The nanobody covered a helical face of the bacterial ClpS protein, the adapter of the ATP-dependent Clp protease, where aromatic and aliphatic side chains lay among several acidic ones. All structures and outcomes described here were computed, and none came from an assay.

Target sequence: MSSCTSCEVKDQTNTAQLPEWGKRYKVILLNDDVTTMDFVVMILLDVFLKSFDDAVELMFQIHYEGMGIAGVYVKEIAEAKQEQVRQLAAAAGFPLRCTLMQE

Starting nanobody sequence: QVQLVESGGGLVQAGDSLTLSCAASGRTFNIKAMGWFRQHPGKEREFVASITWSGGSTYYADSVKGRFTISRDDVKNMVYLQMNSLKPEDTAVYYCAAFEMVRPGRPVEFYHYWGQGTQVTVSS

The two are predicted to dock like this:
Amino acid sequence: MSSCTSCEVKDQTNTAQLPEWGKRYKVILLNDDVTTMDFVVMILLDVFLKSFDDAVELMFQIHYEGMGIAGVYVKEIAEAKQEQVRQLAAAAGFPLRCTLMQE
Amino acid sequence: QVQLVESGGGLVQAGDSLTLSCAASGRTFNIKAMGWFRQHPGKEREFVASITWSGGSTYYADSVKGRFTISRDDVKNMVYLQMNSLKPEDTAVYYCAAFEMVRPGRPVEFYHYWGQGTQVTVSS
């Protein structure tokens, strides 16, 4: 006969109803007149892991509409994506801006 | 290389409609968007409308929104610009443009192509 000796089960709310730390944020890229289209596509491929077709489509949206949503994540991940974009843009010499907006 | 041929331009009266066509030929496999630009006498080319190939998204300059409609035929690699409620300020040479992007690895390669233009003249 065996039993679980270290099972800790807490009757808590399911994770689908998490309060403030479970809220999601849109990571938004803003258009500018300096950042190149190929750099934006590379950001979407490398940071946001888009397929090539999706990255190109979103790049055109950013170009023509002034902004696009690159992804939606919980706060800590959204902030990490924003910082990653900032670092890559700075390293490449582009003024590409990335903002967060609660979903 | 991609070659673009515009057609459908002409002289019309204010309030009339006109449809422009653009045929893309050559190595068209990697075209990601096509669109229309126009050039008024003595001015630089300005954006009019575009359509993306993968998603079919459409974009318009504010000056033509609600009056012009861009559409495409994927099979024929054709793009159309339906121009309604034409005004004298729409008088320009209209250029078809195509945007090609390829991913041979890193980096992404990006190319623009232009047609030779078609004249649209709107008399009052």
């Amino acid at each position: 006969m065996s039993s679980c000796t270290s099972c800790e089960v807490k009757d808590q709310t399911n994770t689908a109803q998490l309060p403030e730390w479970g809220k999601r944020y849109k990571v938004i890229l803003l258009n500018d007149d300096v950042t190149t289209m190929d750099f934006v596509v590379m950001i979407l491929l490398d940071v946001f892991l888009k397929s090539f077709d999706d990255a190109v489509e979103l790049m055109f949206q950013i170009h023509y509409e002034g902004m696009g949503i690159a992804g939606v994540y919980v706060k800590e991940i959204a902030e990490a994506k924003q910082e990653q974009v900032r670092q890559l843009a700075a390293a490449a010499g582009f003024p590409l801006r990335c903002t967060l907006m609660q979903e | 290389q991609v070659q673009l041929v515009e057609s459908g331009g002409g002289l019309v009266q204010a309030g009339d409609s006109l449809t422009l066509s653009c045929a893309a030929s050559g190595r068209t496999f990697n075209i990601k968007a096509m669109g229309w630009f126009r050039q008024h006498p003595g001015k630089e080319r300005e954006f009019v409308a575009s359509i993306t190939w993968s998603g079919g998204s459409t974009y318009y300059a504010d000056s033509v929104k609600g009056r012009f409609t861009i559409s495409r035929d994927d099979v024929k690699n054709m793009v159309y610009l339906q121009m309604n409620s034409l005004k004298p300020e729409d008088t320009a040479v209209y250029y078809c443009a195509a945007f090609e992007m390829v991913r041979p690895g890193r980096p992404v390669e990006f190319y623009h192509y232009w047609g030779q233009g078609t004249q649209v003249t709107v008399s009052s």

Residues were numbered sequentially along each chain, not by an antibody scheme. Mutations always refer to the binder, and each step was compared with the parent, the best design up to that point.

Step 1 made S54H+F110I. S54 in CDR2 had packed against target D53 and E57, with a backbone hydrogen bond to the latter, and F110 in CDR3 had rested on target M37. The variant was predicted to bind better than the starting design and became the parent. H54 kept only the D53 contact, whereas I110 reached target D38 as well as M37. The smaller, branched side chain may have fitted this spot better, but neither mutation was tested alone.

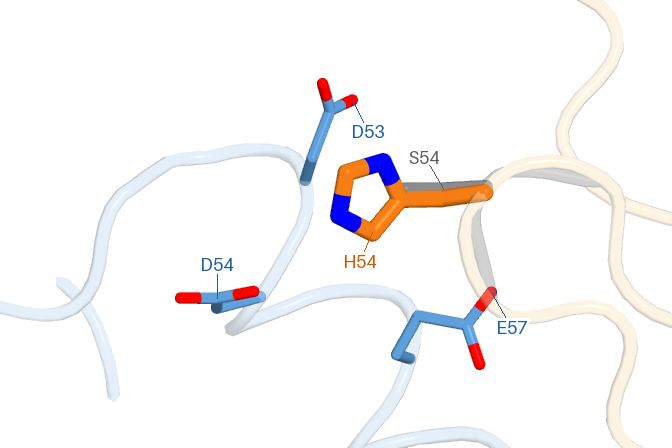
S54H beside target D53, D54 and E57, with the old side chain gray, the new one orange and target residues blue, as in all close-ups. Dashes in these pictures mark polar contacts in a single prediction; a bond that most other predictions lack is treated as absent in the text.

Step 2 combined S57F+Y59S in CDR2. S57 had only grazed target E57, while Y59 had lain against target Y64 and E65. Predicted affinity declined sharply, and the parent was kept. No reliable pose emerged, so any explanation was tentative: serine could not cover the surface that the tyrosine ring had, and phenylalanine added bulk beside a charged residue.

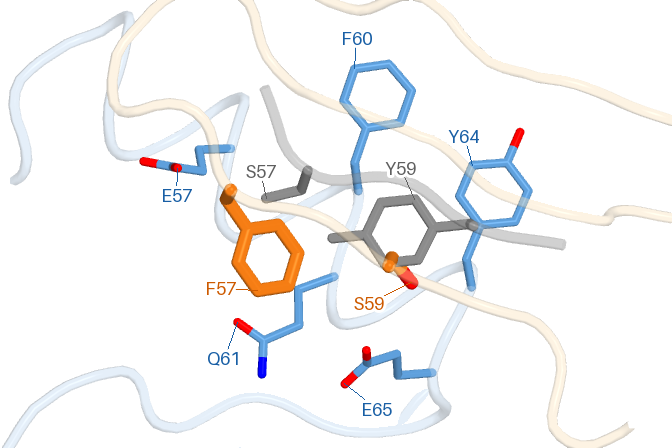
S57F+Y59S with target E57, F60, Q61, Y64 and E65.

Step 3 introduced T52I+R106Q. T52 in CDR2 had hydrogen-bonded to target E57 and packed against both E57 and F60; R106 in CDR3 had merely brushed target M42. The pair destabilized the modelled complex and was dropped. I52 retained the packing but had no hydroxyl for the hydrogen bond, and the backbone bond from binder G55 to E57 also disappeared. Q106 remained marginal, which made these polar losses the likelier cause.

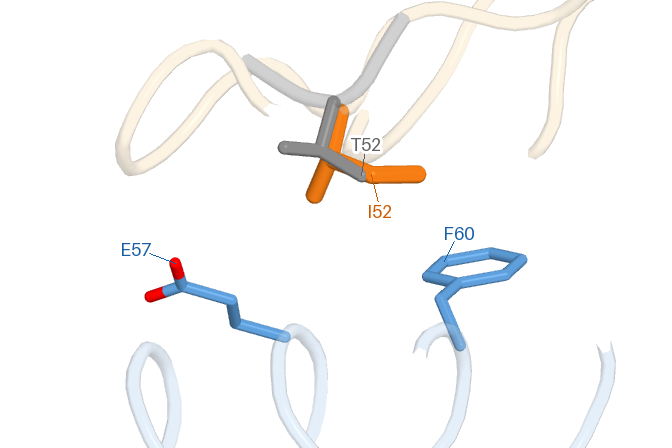
T52I with target E57 and F60.

Step 4 made S50T, at a CDR2 position that had packed against target Y64. The mutation was expected to raise affinity and was carried forward. T50 kept the packing and gained a hydrogen bond to Y64. Its added methyl group may have held the hydroxyl in a useful orientation at little cost in space.

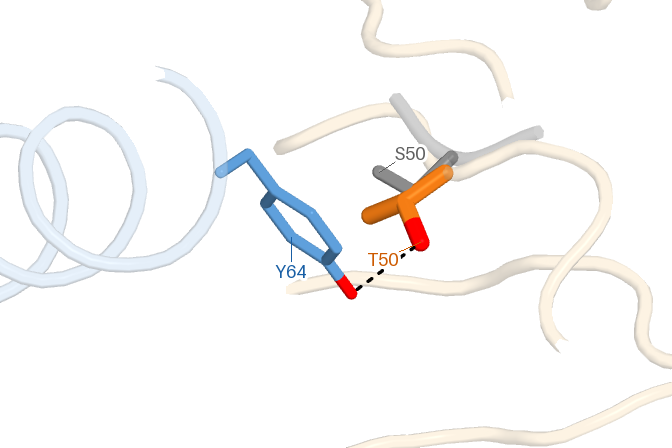
S50T with target Y64.

Step 5 paired Y59M+F99E. In this parent, Y59 had spanned target F60, Q61, Y64 and E65, and F99 in CDR3 had contacted target M37, M59 and F60. The predicted grip loosened greatly, and both mutations were discarded. The variant could not be placed on the target with confidence. Removing aromatic rings and bringing a carboxylate to a hydrophobic patch were both plausible costs, which this step could not separate.

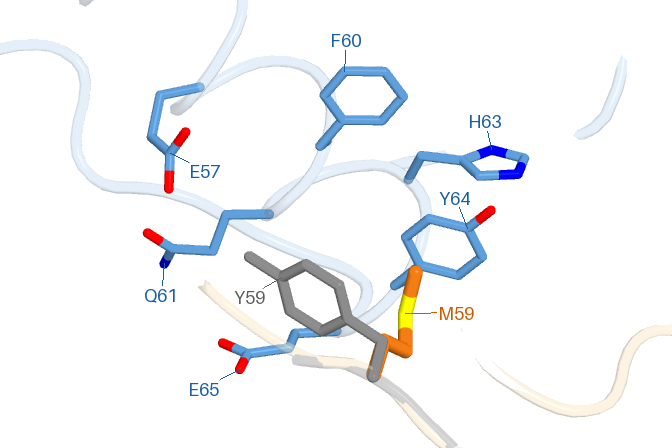
Y59M, laid onto the parent's pose, with target E57, F60, Q61, H63, Y64 and E65.

Step 6 examined V102S, where the CDR3 valine had made only glancing contact with target F52. The prediction was essentially no effect on binding, and the parent stood. S102 was equally peripheral, suggesting that the valine's hydrophobic surface had contributed little.

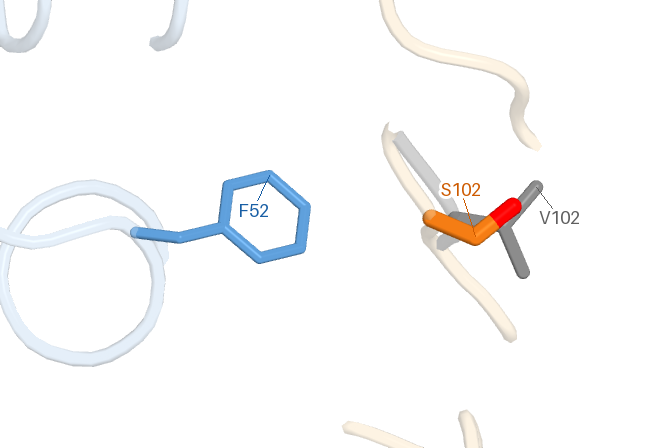
V102S with target F52.

Step 7 made T50Y+I110L. T50 had packed against and hydrogen-bonded to target Y64, and I110 had rested on target M37 and D38. The variant was predicted to bind far worse than the parent and was not kept. The binder adopted a different pose, with Y50 on target V56 and F60 and L110 on target V41, M42 and L45. These new contacts evidently did not make up for the old arrangement, which either mutation might have disturbed.

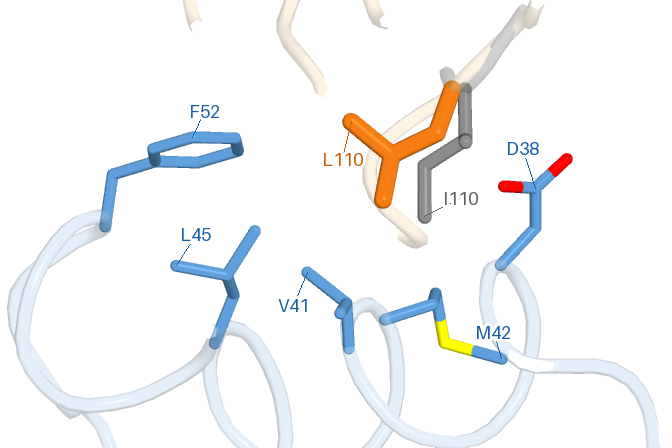
I110L, with the parent laid onto the new pose, near target D38, V41, M42, L45 and F52.

Step 8 introduced A33R+S57P. A33 in CDR1 had sat against target F60, and S57 had by then formed a hydrogen bond to target E57. Computed affinity fell steeply, leaving the parent in place. No credible pose was found. A long, charged arginine may not have fitted where alanine met the ring, while proline removed a hydroxyl and could have distorted CDR2.

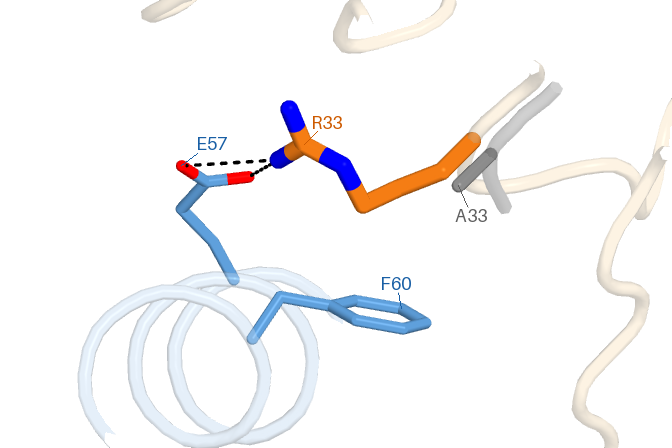
A33R with target E57 and F60.

Step 9 combined G55Y+M101I. G55 in CDR2 had bound target E57 through its backbone, and M101 in CDR3 had packed against target V41, F52 and V56. The pair stabilized the modelled complex, and this variant became the parent. Y55 kept the backbone bond, packed against E57 and hydrogen-bonded to target D54. I101 exchanged V41 for target F60 while retaining F52 and V56. Nearby, binder H54 gained packing and a backbone bond to E57, and binder S57 lost its bond to that residue. Either the richer CDR2 network or the fit of isoleucine among hydrophobic side chains could have explained the gain.

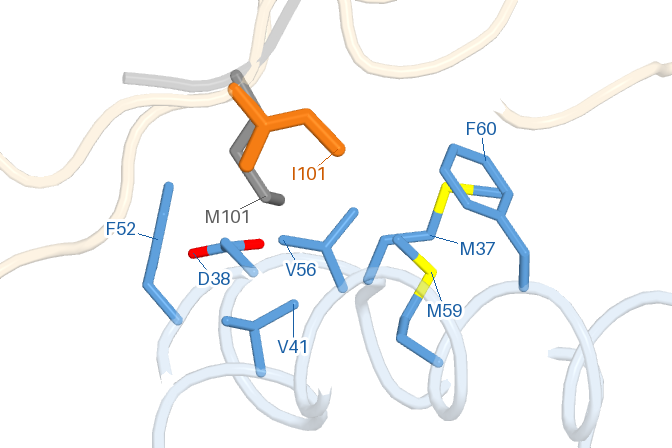
M101I with target M37, D38, V41, F52, V56, M59 and F60.

Step 10 tested T50Y alone, replacing the threonine that packed against and hydrogen-bonded to target Y64. It was expected to lower affinity and was rejected. Y50 still touched Y64 but made no hydrogen bond, so the site appeared to suit a short hydroxyl-bearing side chain better than a large ring. This mutation may therefore have contributed to the loss in step 7.

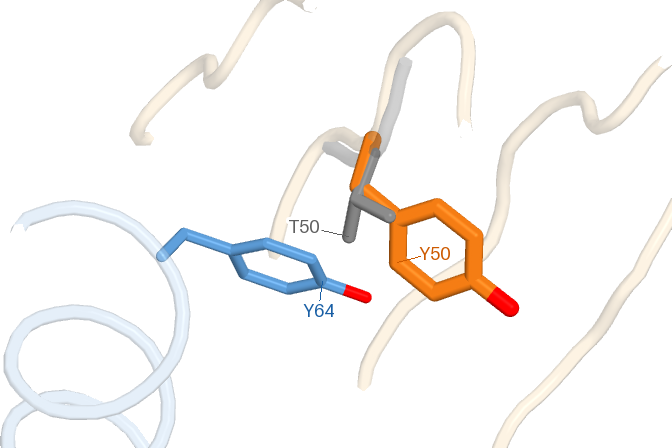
T50Y with target Y64.

Step 11 made Y55N+V108Q. Y55 had engaged target D54 and E57, and V108 in CDR3 had packed against target D38 and V41. The modelled grip became much looser, and the parent was retained. N55 kept the E57 contacts but not the bond to D54. Q108 left V41 and scarcely reached D38, and binder I101 came away from target F60. A longer, polar side chain at 108 may have unsettled the hydrophobic packing of CDR3.

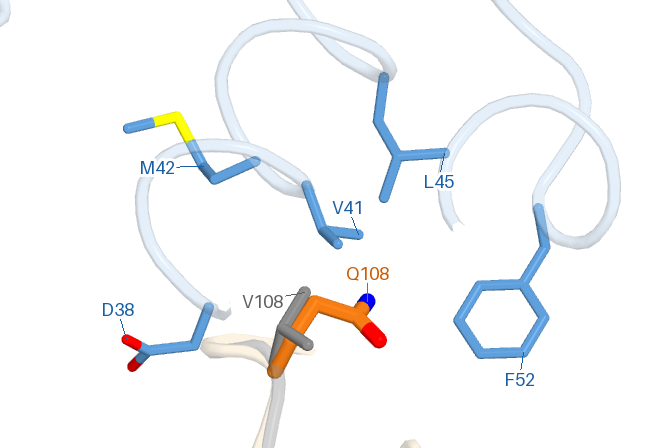
V108Q with target D38, V41, M42, L45 and F52.

Step 12 tried V102R, at the valine that lightly brushed target F52. The prediction showed no real effect on binding, and the mutation was not adopted. R102 hardly touched F52 either. Tolerance of both serine and arginine suggested that this side chain lay largely outside the interface.

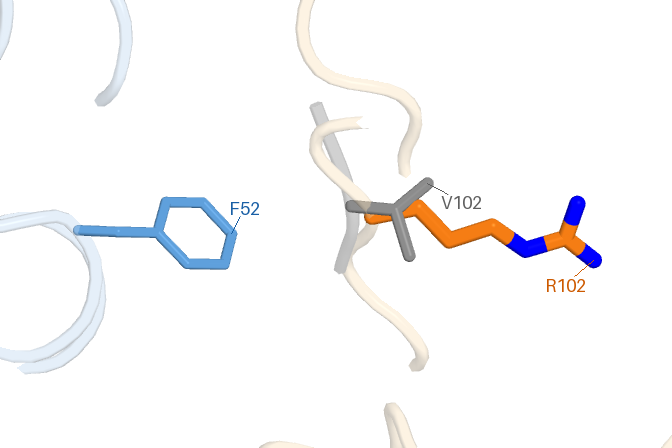
V102R with target F52.

Step 13 made T52D, replacing the threonine that hydrogen-bonded to target E57 and packed against E57 and F60. The target was predicted to be bound far less well than by the parent, which was kept. D52 still touched E57 but lost the hydrogen bond and the F60 contact. Binder H54 and Y55 lost their backbone bonds to E57, although Y55 gained packing on target D53 and D54 and binder S57 bonded to E57. Repulsion between the neighboring carboxylates probably rearranged the loop's contacts.

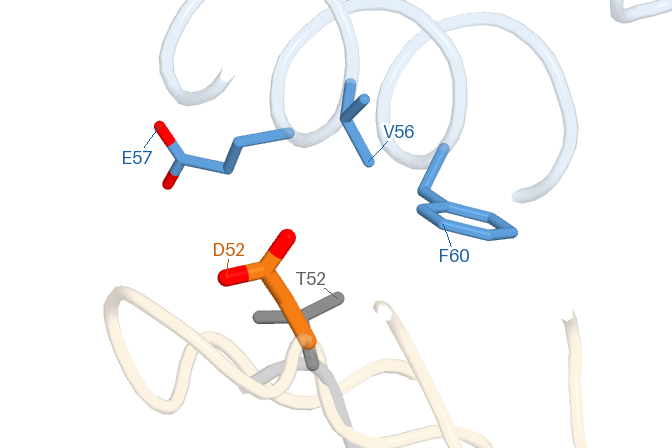
T52D with target V56, E57 and F60.

Step 14 isolated Y55N, removing the tyrosine that hydrogen-bonded to target D54 and lay against target E57. Predicted affinity stayed about level, and the parent was unchanged. N55 preserved the packing and backbone bond to E57, so the ring and its bond to D54 appeared dispensable. This pointed to V108Q as the main liability in step 11.

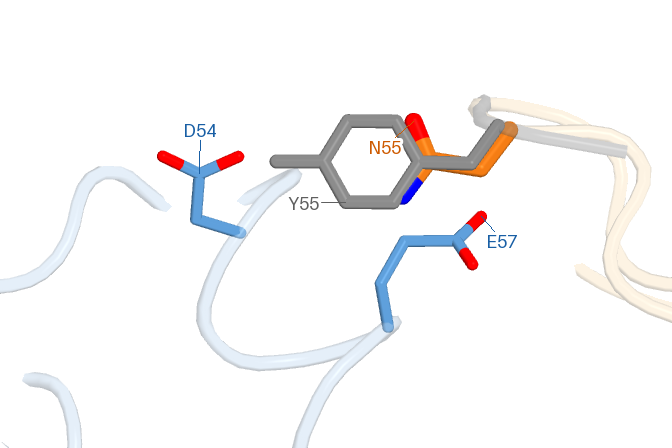
Y55N with target D54 and E57.

Step 15 paired T52N+G56H. T52 had held target E57 and F60, whereas G56, also in CDR2, had only skimmed E57. The modelled complex was strongly destabilized, and the pair was discarded. N52 hydrogen-bonded to E57 but lost the packing, and H56 found no stable contact. Binder S57 and Y59 gained bonds to E57, but binder H54 lost its hold on that residue and binder T50 lost its bond to target Y64. A hydrogen bond without threonine's packing may have been insufficient, though replacing the flexible glycine could also have strained the loop.

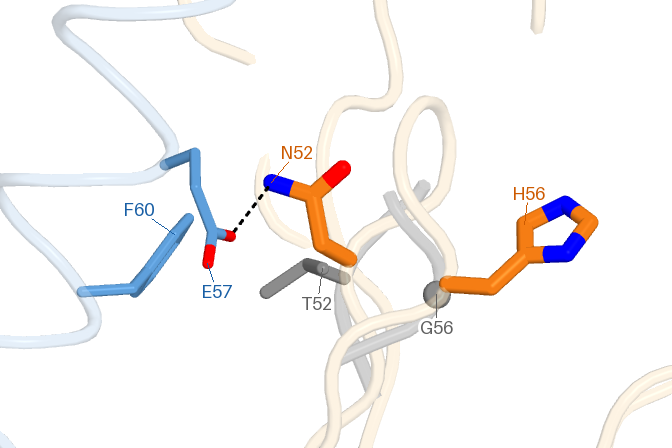
T52N+G56H with target E57 and F60.

Step 16 introduced Y55G+S57G. Y55 had contacted target D54 and E57, and S57 had lain at the fringe of E57. The mutations were expected to lower affinity and were not kept. G55 retained only the backbone bond to E57, and G57 made no lasting contact. Because asparagine had been tolerated at 55, lost packing on E57 or a more flexible loop seemed likelier causes than the missing D54 bond.

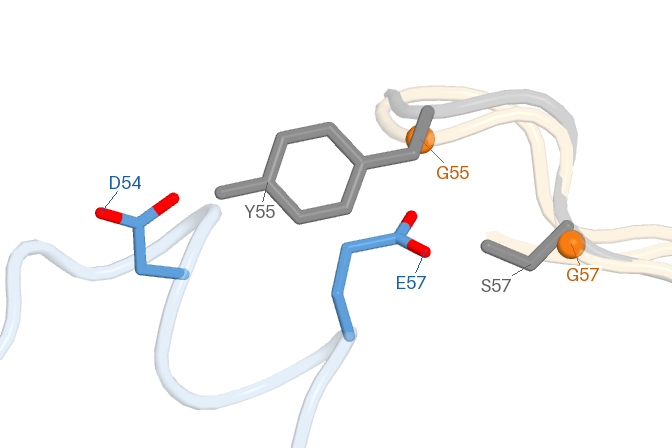
Y55G+S57G with target D54 and E57.

The best design overall was that of step 9, carrying S50T+S54H+G55Y+M101I+F110I. It had a confidently modelled interface and was predicted to bind far better than the starting nanobody.

Final sequence: QVQLVESGGGLVQAGDSLTLSCAASGRTFNIKAMGWFRQHPGKEREFVATITWHYGSTYYADSVKGRFTISRDDVKNMVYLQMNSLKPEDTAVYYCAAFEIVRPGRPVEIYHYWGQGTQVTVSS

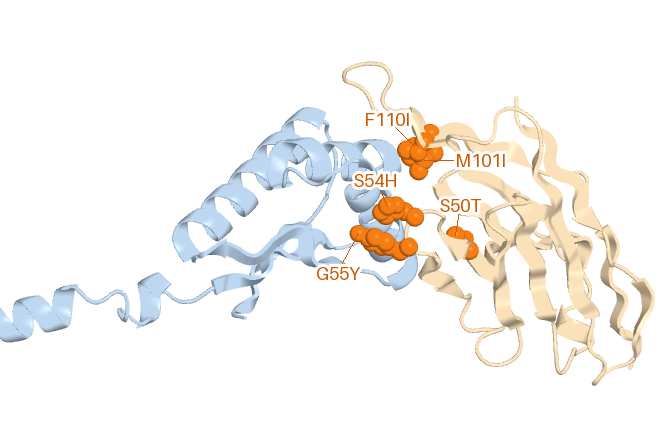
The final complex, with the target pale blue, the binder pale orange and side chains that differ from the start as orange spheres.

Taken together, the predictions favored a binder that engaged target E57, F60 and Y64 while covering the adjoining hydrophobic patch. In CDR2 they favored threonine at 50, to bond with target Y64, and at 52, to combine a bond to target E57 with packing on F60. Backbone bonds from binder 54 and 55 also held E57, and either tyrosine or asparagine served at 55. In CDR3 they favored branched hydrophobic residues: I101 on target F52, V56 and F60, V108 on target D38 and V41, and I110 on target M37 and D38. Binder A33, Y59 and F99 seemed worth preserving, although each was changed only alongside another mutation. Binder K32 and R103 formed salt bridges with target D53 and D46, respectively, but were never varied, and binder position 102 was permissive. The predictions argued against an acid at binder 52, a bulky ring at 50, glutamine at 108, and glycines at both 55 and 57.